How can a small protein grip a surface where proline, leucine and tyrosine lie among asparagines, histidines and acidic side chains? It has to cover the nonpolar patches while giving partners to the polar groups it takes away from water. Here that surface belongs to a transcriptional repressor from Sphingomonadales, possibly just one domain of it, and the binder is a 92-residue miniprotein.

Target sequence: MVRAMTSWRSKPARRRNPQEIEALVLEAIAAADGPISAYDIADVTSRAGSPLVPNQVYRTLGRLIEQGRVQRIESLNAYLLRDNDADACMICNDCHRVRLFDVPELRAIMSRAAGAAGFSLEQHVIEIHGHCATCSADLHNSEPISRSKSTEDHHARQSG

Starting binder: GEGHLKYSAEDAEHLIEDVRAAIRYARRLASSGNLTEKAFRRSYAEMLRLFNFIKRNKESFEDYPESYRRLYRTAAAALDEIVRIYEESLRQ

This is the structural model for those sequences.
Amino acid sequence: MVRAMTSWRSKPARRRNPQEIEALVLEAIAAADGPISAYDIADVTSRAGSPLVPNQVYRTLGRLIEQGRVQRIESLNAYLLRDNDADACMICNDCHRVRLFDVPELRAIMSRAAGAAGFSLEQHVIEIHGHCATCSADLHNSEPISRSKSTEDHHARQSG
Amino acid sequence: GEGHLKYSAEDAEHLIEDVRAAIRYARRLASSGNLTEKAFRRSYAEMLRLFNFIKRNKESFEDYPESYRRLYRTAAAALDEIVRIYEESLRQ
């Protein structure tokens, strides 16, 4: 990284068109281990030598969402690549890992309800919060939690 | 280094909204009884990363010092607020 070596006679920085910026943002999202925030995208692209300001990232995310290539996880204010076959996501409240899945029966129900109300359904977002298997194992296998005063609510196992 | 990026007042507003979104998430977890210690540590760490990003980019806001002060103040207060939300949730 030798950005300080720019001479007064070197060519000016090349202006990037929208598609080049989209590729940078998509690459950052695809490389992330899970949903990534807009500011983390800005940080990652800067570290890779292709800096973007937050406003460029937000505008680009908006276009990518409209194109159906990226989806926002509303509750995490973070982004991942859209799976057009998935209707819903499961979010671990502890580690923030996200799993996408399809619920076609629910889609049909929502479409029918929207139609009955005279509403043109264009898209829906279903976010389910809970604990992933790894984090659930930590909760049940580490220490039994004394939730109530005298309940015999034992998760006590000799081993996890 | 030299030639740092210039951020605008709009950039500050986007980051303020990111800070506010993190607070709303923590409150929702707390109010539903789901703000575990692990979830709290994750929320705090994520807010701290955002706060550090804001601090690292102070010079990028040199043309908008009032926007930066508002952003900084909002993020600093949010760190305290996440702790307060968690502490209150422990008393339920």

All structures and binding outcomes here are computed predictions, with no experimental measurement behind them. Each design mutates the incumbent, the best binder so far. Residues belong to the binder unless marked as the target's.

## Design 1

What does L to P at position 5 do? This loop leucine lies against target P51, L52 and V53.

Prediction: The design ranks worse than the starting binder, which remains the incumbent. Proline only grazes target V53, the binder shifts, and H14 loses its hydrogen bond to target N55. Leucine's reach probably helps anchor the loop.

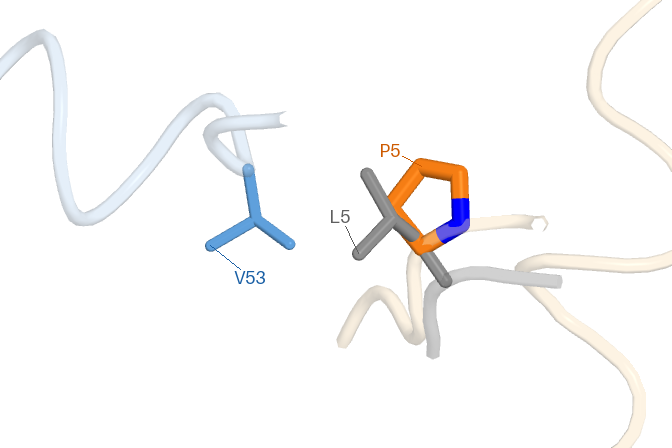
L to P at position 5 near target V53, with the old side chain gray, the new one orange and target residues blue. In every panel, a dashed line is a polar contact in that particular model; the text counts only contacts that most of the models share.

## Design 2

In the first helix, L15 rests on target P54. What follows from L to E at position 15?

Prediction: The mutation is predicted to be strongly deleterious and is dropped. No reliable bound arrangement emerges, so new contacts are unknown. A nonpolar side chain plausibly suits the proline ring better than a charged one.

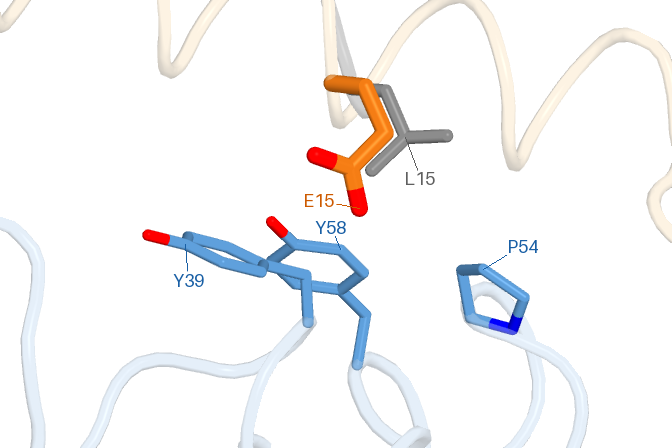
L to E at position 15, overlaid on the incumbent's pose beside target Y39, P54 and Y58.

## Design 3

How does R to Q at position 42 fare? This arginine in the second helix lies against target C95 and H96.

Prediction: It ranks worse and is set aside, with the binder's placement left uncertain. Glutamine is polar but shorter and uncharged, so arginine's reach or its charged tip may matter.

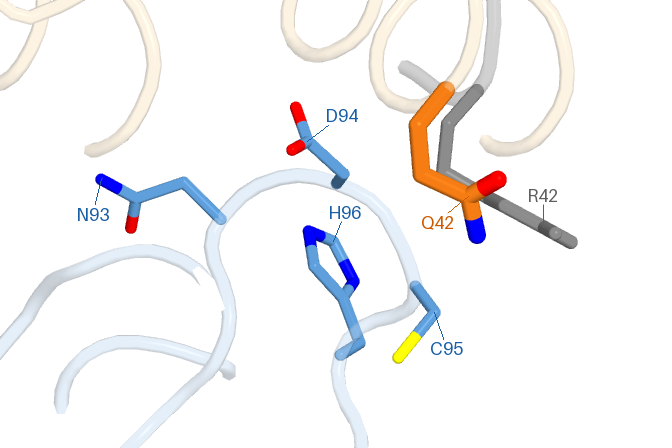
R to Q at position 42, with target N93, D94, C95 and H96.

## Design 4

What about L to D at position 15, again replacing the leucine that meets target P54?

Prediction: A large predicted loss leaves the incumbent in place. The complex cannot be modelled with confidence. Aspartate offers little nonpolar surface to the proline and is poorly suited to helices, either of which could contribute.

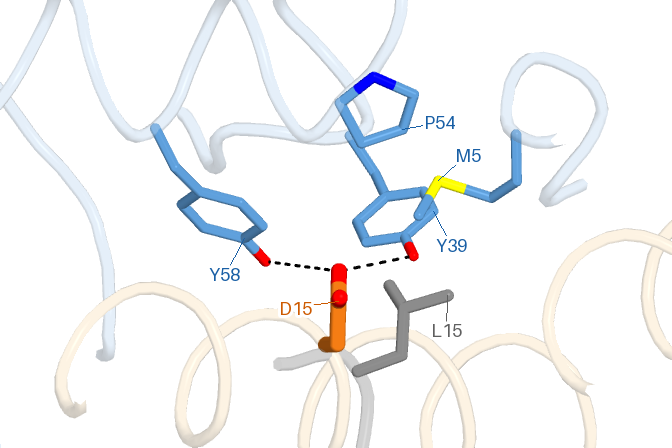
L to D at position 15, with target M5, Y39, P54 and Y58.

## Design 5

L50, in the second helix, sits against target Y39. What is the effect of L to T at position 50?

Prediction: Threonine is predicted to impair binding severely, so leucine stays. There is no dependable pose to inspect, but a shorter, more polar side chain would probably cover the tyrosine ring less well.

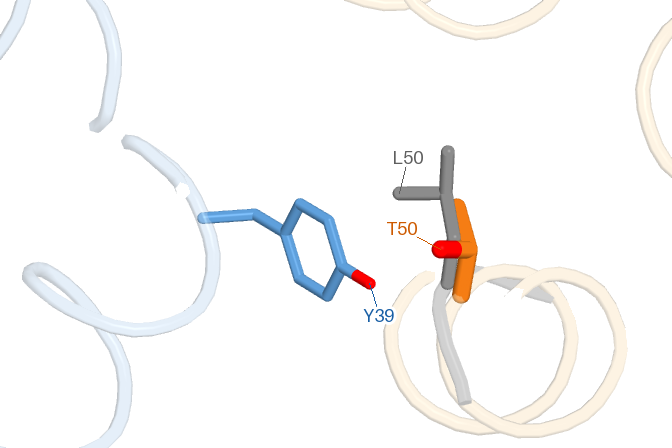
L to T at position 50, overlaid on the incumbent's pose beside target Y39.

## Design 6

What happens with E to L at position 10 and E to A at position 46? E10, in the first helix, brushes target N55. E46, in the second, hydrogen-bonds to target H96 and, through its backbone, to target Y39.

Prediction: The pair ranks far worse and is discarded, with no trustworthy placement. Alanine cannot make the side-chain bond to target H96, a plausible cost, though neither mutation is tested alone.

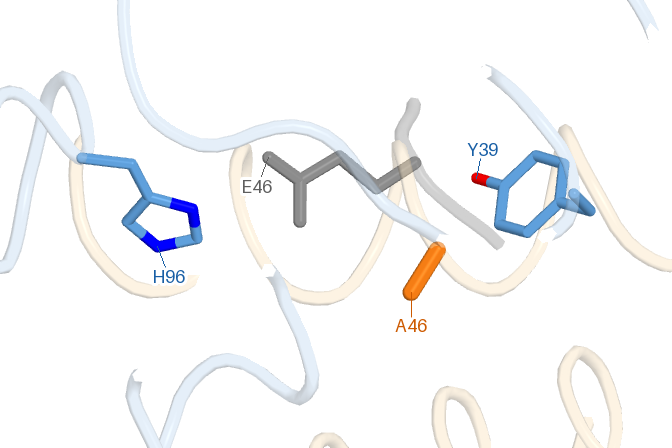
E to A at position 46, overlaid on the incumbent's pose beside target Y39 and H96.

## Design 7

A21, in the first helix, touches target N77. What comes of A to H at position 21?

Prediction: The mutation is predicted to stabilize the complex greatly, and this design becomes the incumbent. Histidine hydrogen-bonds to the backbone of target E74 and fits against target S75, L76 and N77. Its ring seems to fill space that alanine leaves open while supplying a polar partner for the backbone.

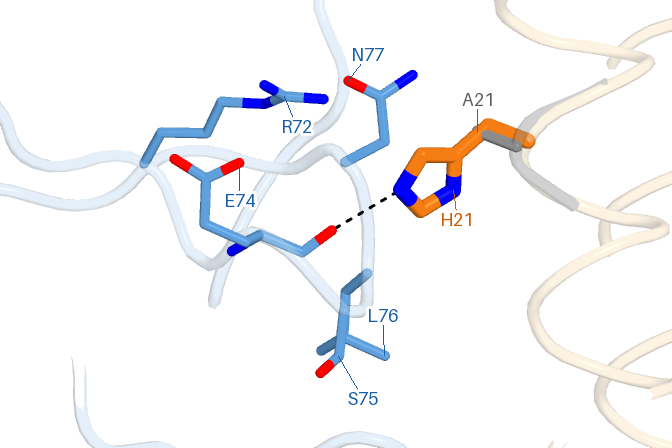
A to H at position 21, with target R72, E74, S75, L76 and N77.

## Design 8

How do E to A at position 10 and R to K at position 56 compare with the incumbent? E10 now hydrogen-bonds to target N55. R56, in the second helix, forms a salt bridge with target D43, near the like-charged target R47.

Prediction: Together they are predicted to be neutral and are not kept. Alanine has no lasting target contact, while lysine preserves both charge relationships. The bond from E10 therefore appears dispensable here.

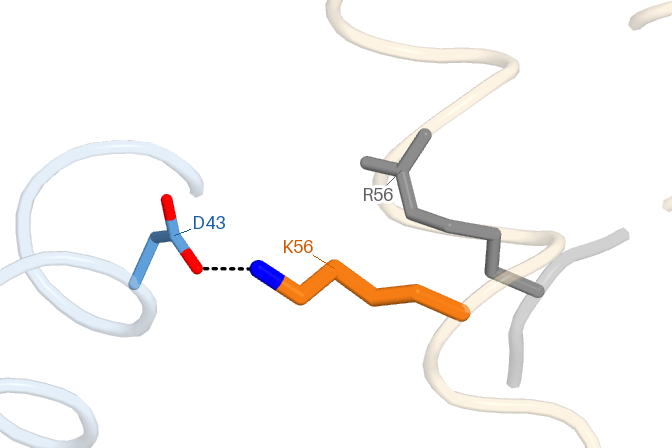
R to K at position 56, with target D43.

## Design 9

F53, in the second helix, leans on target Y39 and D43. What does F to Y at position 53 change?

Prediction: The design ranks about level with the incumbent, which stays. Tyrosine keeps those neighbors and reaches target P54, while A39 loses a backbone hydrogen bond to target D94. The similar rings probably do much the same job.

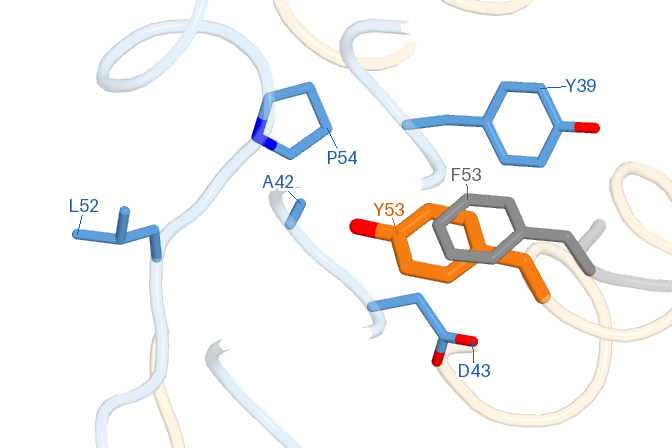
F to Y at position 53, with target Y39, A42, D43, L52 and P54.

## Design 10

What results from L to T at position 15 with R to E at position 42? In the incumbent, L15 lightly contacts target Y39 and P54. R42 lies along target H96 and hydrogen-bonds to the backbone of target C95.

Prediction: The combination is predicted to destabilize the complex sharply and is dropped. Its geometry is unresolved. Reduced nonpolar surface at 15 and charge reversal at 42 could each hurt, but their shares cannot be separated.

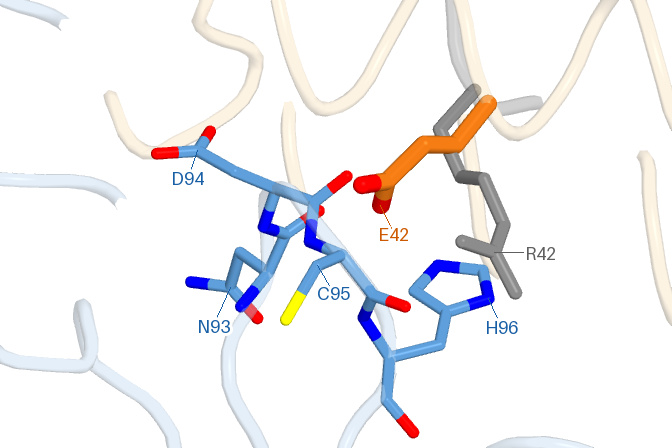
R to E at position 42, overlaid on the incumbent's pose beside target N93, D94, C95 and H96.

## Design 11

What if E to K at position 10, K to D at position 38 and R to I at position 42 come together? E10 bonds to target N55, and R42 meets target C95 and H96. K38, in the second helix, touches target D94 and C135 and forms a salt bridge with target D138.

Prediction: The design ranks far worse and is not retained. K10 still touches target N55, and I42 meets target L76 and H96, but neither hydrogen-bonds. D38 loses the salt bridge and sits by target N93 and D94, where the two acids likely repel. Bonds from Y25 to target N93 and from A39 to target D94 also vanish, so the cost may be shared.

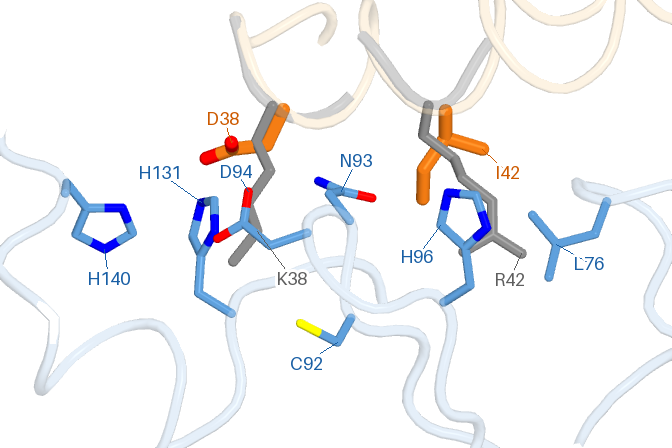
K to D at position 38 and R to I at position 42, with target residues including L76, N93, D94 and H96.

## Design 12

The loop residue N34 skims target N93. Where does N to S at position 34 leave the binder?

Prediction: Predicted binding is essentially unchanged, and the incumbent stands. Serine makes the same glancing contact, suggesting that neither side chain contributes much.

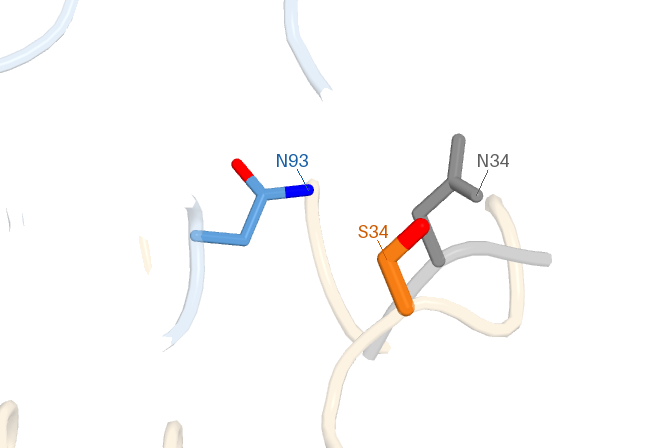
N to S at position 34, with target N93.

## Design 13

How does H to L at position 14 fare alongside F to Y at position 53? H14, in the first helix, contacts target N55 and Y58, hydrogen-bonding to the former. F53 meets target Y39 and D43.

Prediction: The pair is predicted to improve binding, and both mutations enter the incumbent. L14 keeps histidine's neighbors without the hydrogen bond, Y53 adds target A42, and E10 no longer nestles against target N55. Since Y53 alone is neutral in design 9, leucine is the likelier cause, perhaps by covering target Y58 better, although the two could cooperate.

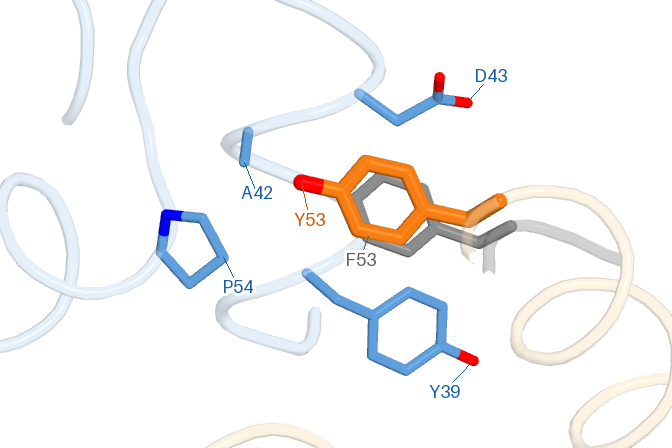
F to Y at position 53, with target Y39, A42, D43 and P54.

## Design 14

Y53 lies against target Y39, A42 and D43, and R56 pairs with that aspartate. What do Y to W at position 53 and R to E at position 56 do?

Prediction: They bring a large predicted loss and are discarded. Tryptophan retains only target D43, and glutamate gives up the salt bridge, scarcely reaching target R47. R42 gains contact with target C95. A poorly fitting ring, the reversed charge, or both may be responsible.

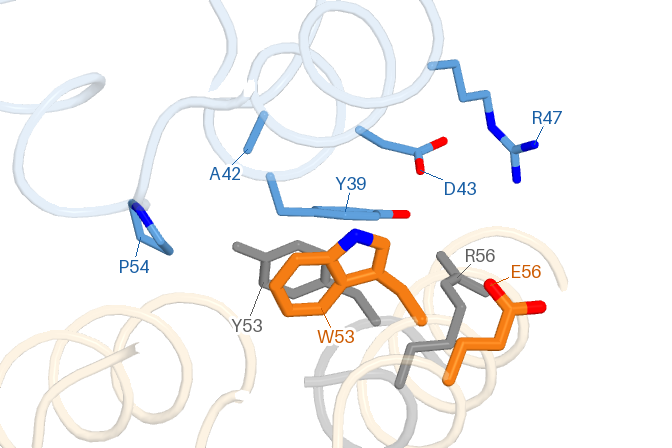
Y to W at position 53 and R to E at position 56, with target Y39, A42, D43, R47 and P54.

## Design 15

What is the combined effect of N to S at position 34, A to G at position 39 and S to N at position 43? N34 grazes target N93 and H131. In the second helix, A39 now only brushes target N93 and D94, and S43 has no persistent target partner.

Prediction: The set is predicted to be beneficial and is carried forward. S34 stays peripheral, the G39 backbone hydrogen-bonds to target D94, N43 hydrogen-bonds to target H96, and T36 settles against target D94. Glycine may allow a closer approach and asparagine a longer reach, but neither is tested alone.

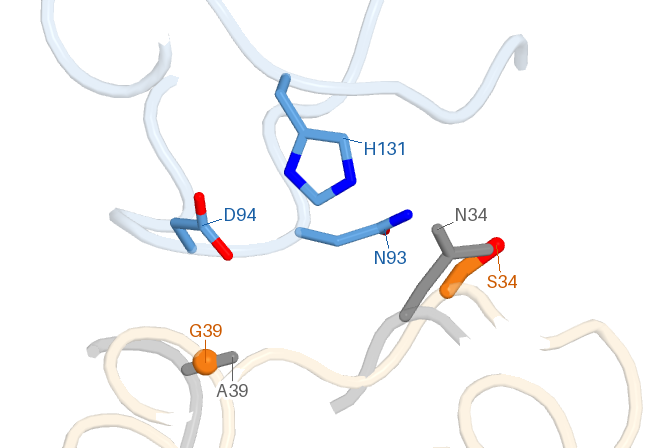
A to G at position 39 and N to S at position 34, with target N93, D94 and H131.

## Design 16

What follows from L to N at position 14, L to I at position 15 and L to M at position 29? Along the first helix, L14 meets target N55 and Y58, L15 target P54, and L29 target N93.

Prediction: The design ranks far worse, and the incumbent stays. N14 hydrogen-bonds to target N55 and touches target Y58, I15 only skims target Y39 and P54, and M29 remains against target N93. The binder shifts, and E10 loses its bond to target N55. Looser nonpolar contact at 14 and 15 is a possible cause, though no mutation is isolated.

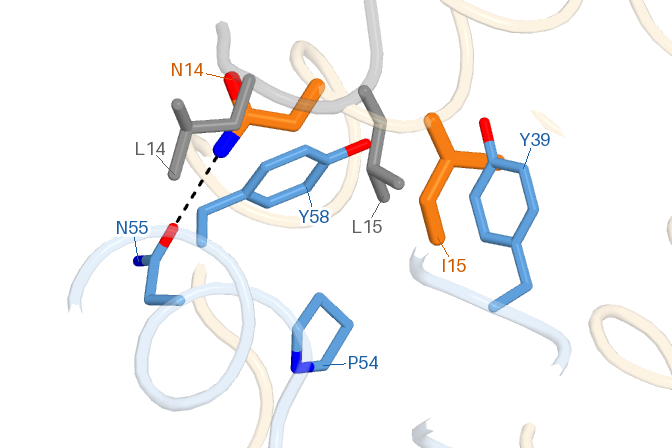
L to N at position 14 and L to I at position 15, with target Y39, P54, N55 and Y58.

## The best design

Design 15 is the best overall and ranks far better than the start, with a confidently predicted interface. Its new residues are L14, H21, S34, G39, N43 and Y53.

Final binder: GEGHLKYSAEDAELLIEDVRHAIRYARRLASSGSLTEKGFRRNYAEMLRLFNYIKRNKESFEDYPESYRRLYRTAAAALDEIVRIYEESLRQ

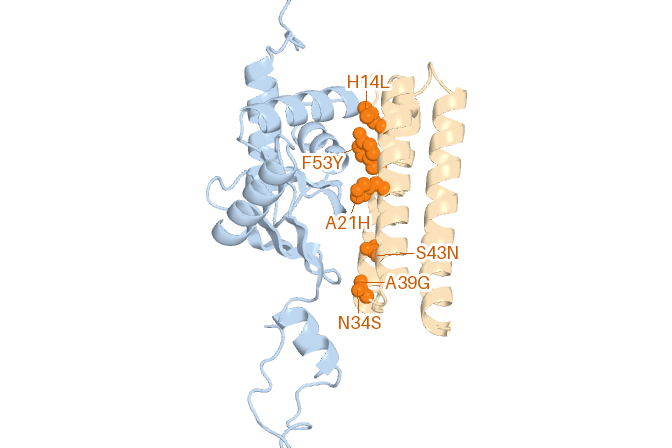
The final complex, with the target pale blue, the binder pale orange and side chains that differ from the start as orange spheres.

## What does this target want from a binder?

The predictions favor nonpolar cover for the target's nonpolar patches: leucine at 5 against target P51 to V53, at 15 against target P54, at 50 against target Y39, and probably at 14 against target Y58. Position 53 accepts phenylalanine or tyrosine. The clearest single predicted gain is histidine at 21, which combines broad contact with a hydrogen bond to the target backbone.

Around target D94 to H96, they favor arginine at 42 and, on evidence from combined mutations, glycine at 39, asparagine at 43 and glutamate at 46. Positive side chains at 38 and 56 complement target D138 and D43. D11, D18, Y25 and R49 also make polar contacts, but are never varied.

The predictions disfavor proline at 5, acids at 15, glutamine at 42 and threonine at 50. Designs with an acid at 38, 42 or 56 also rank far worse, though always alongside other mutations, including tryptophan at 53.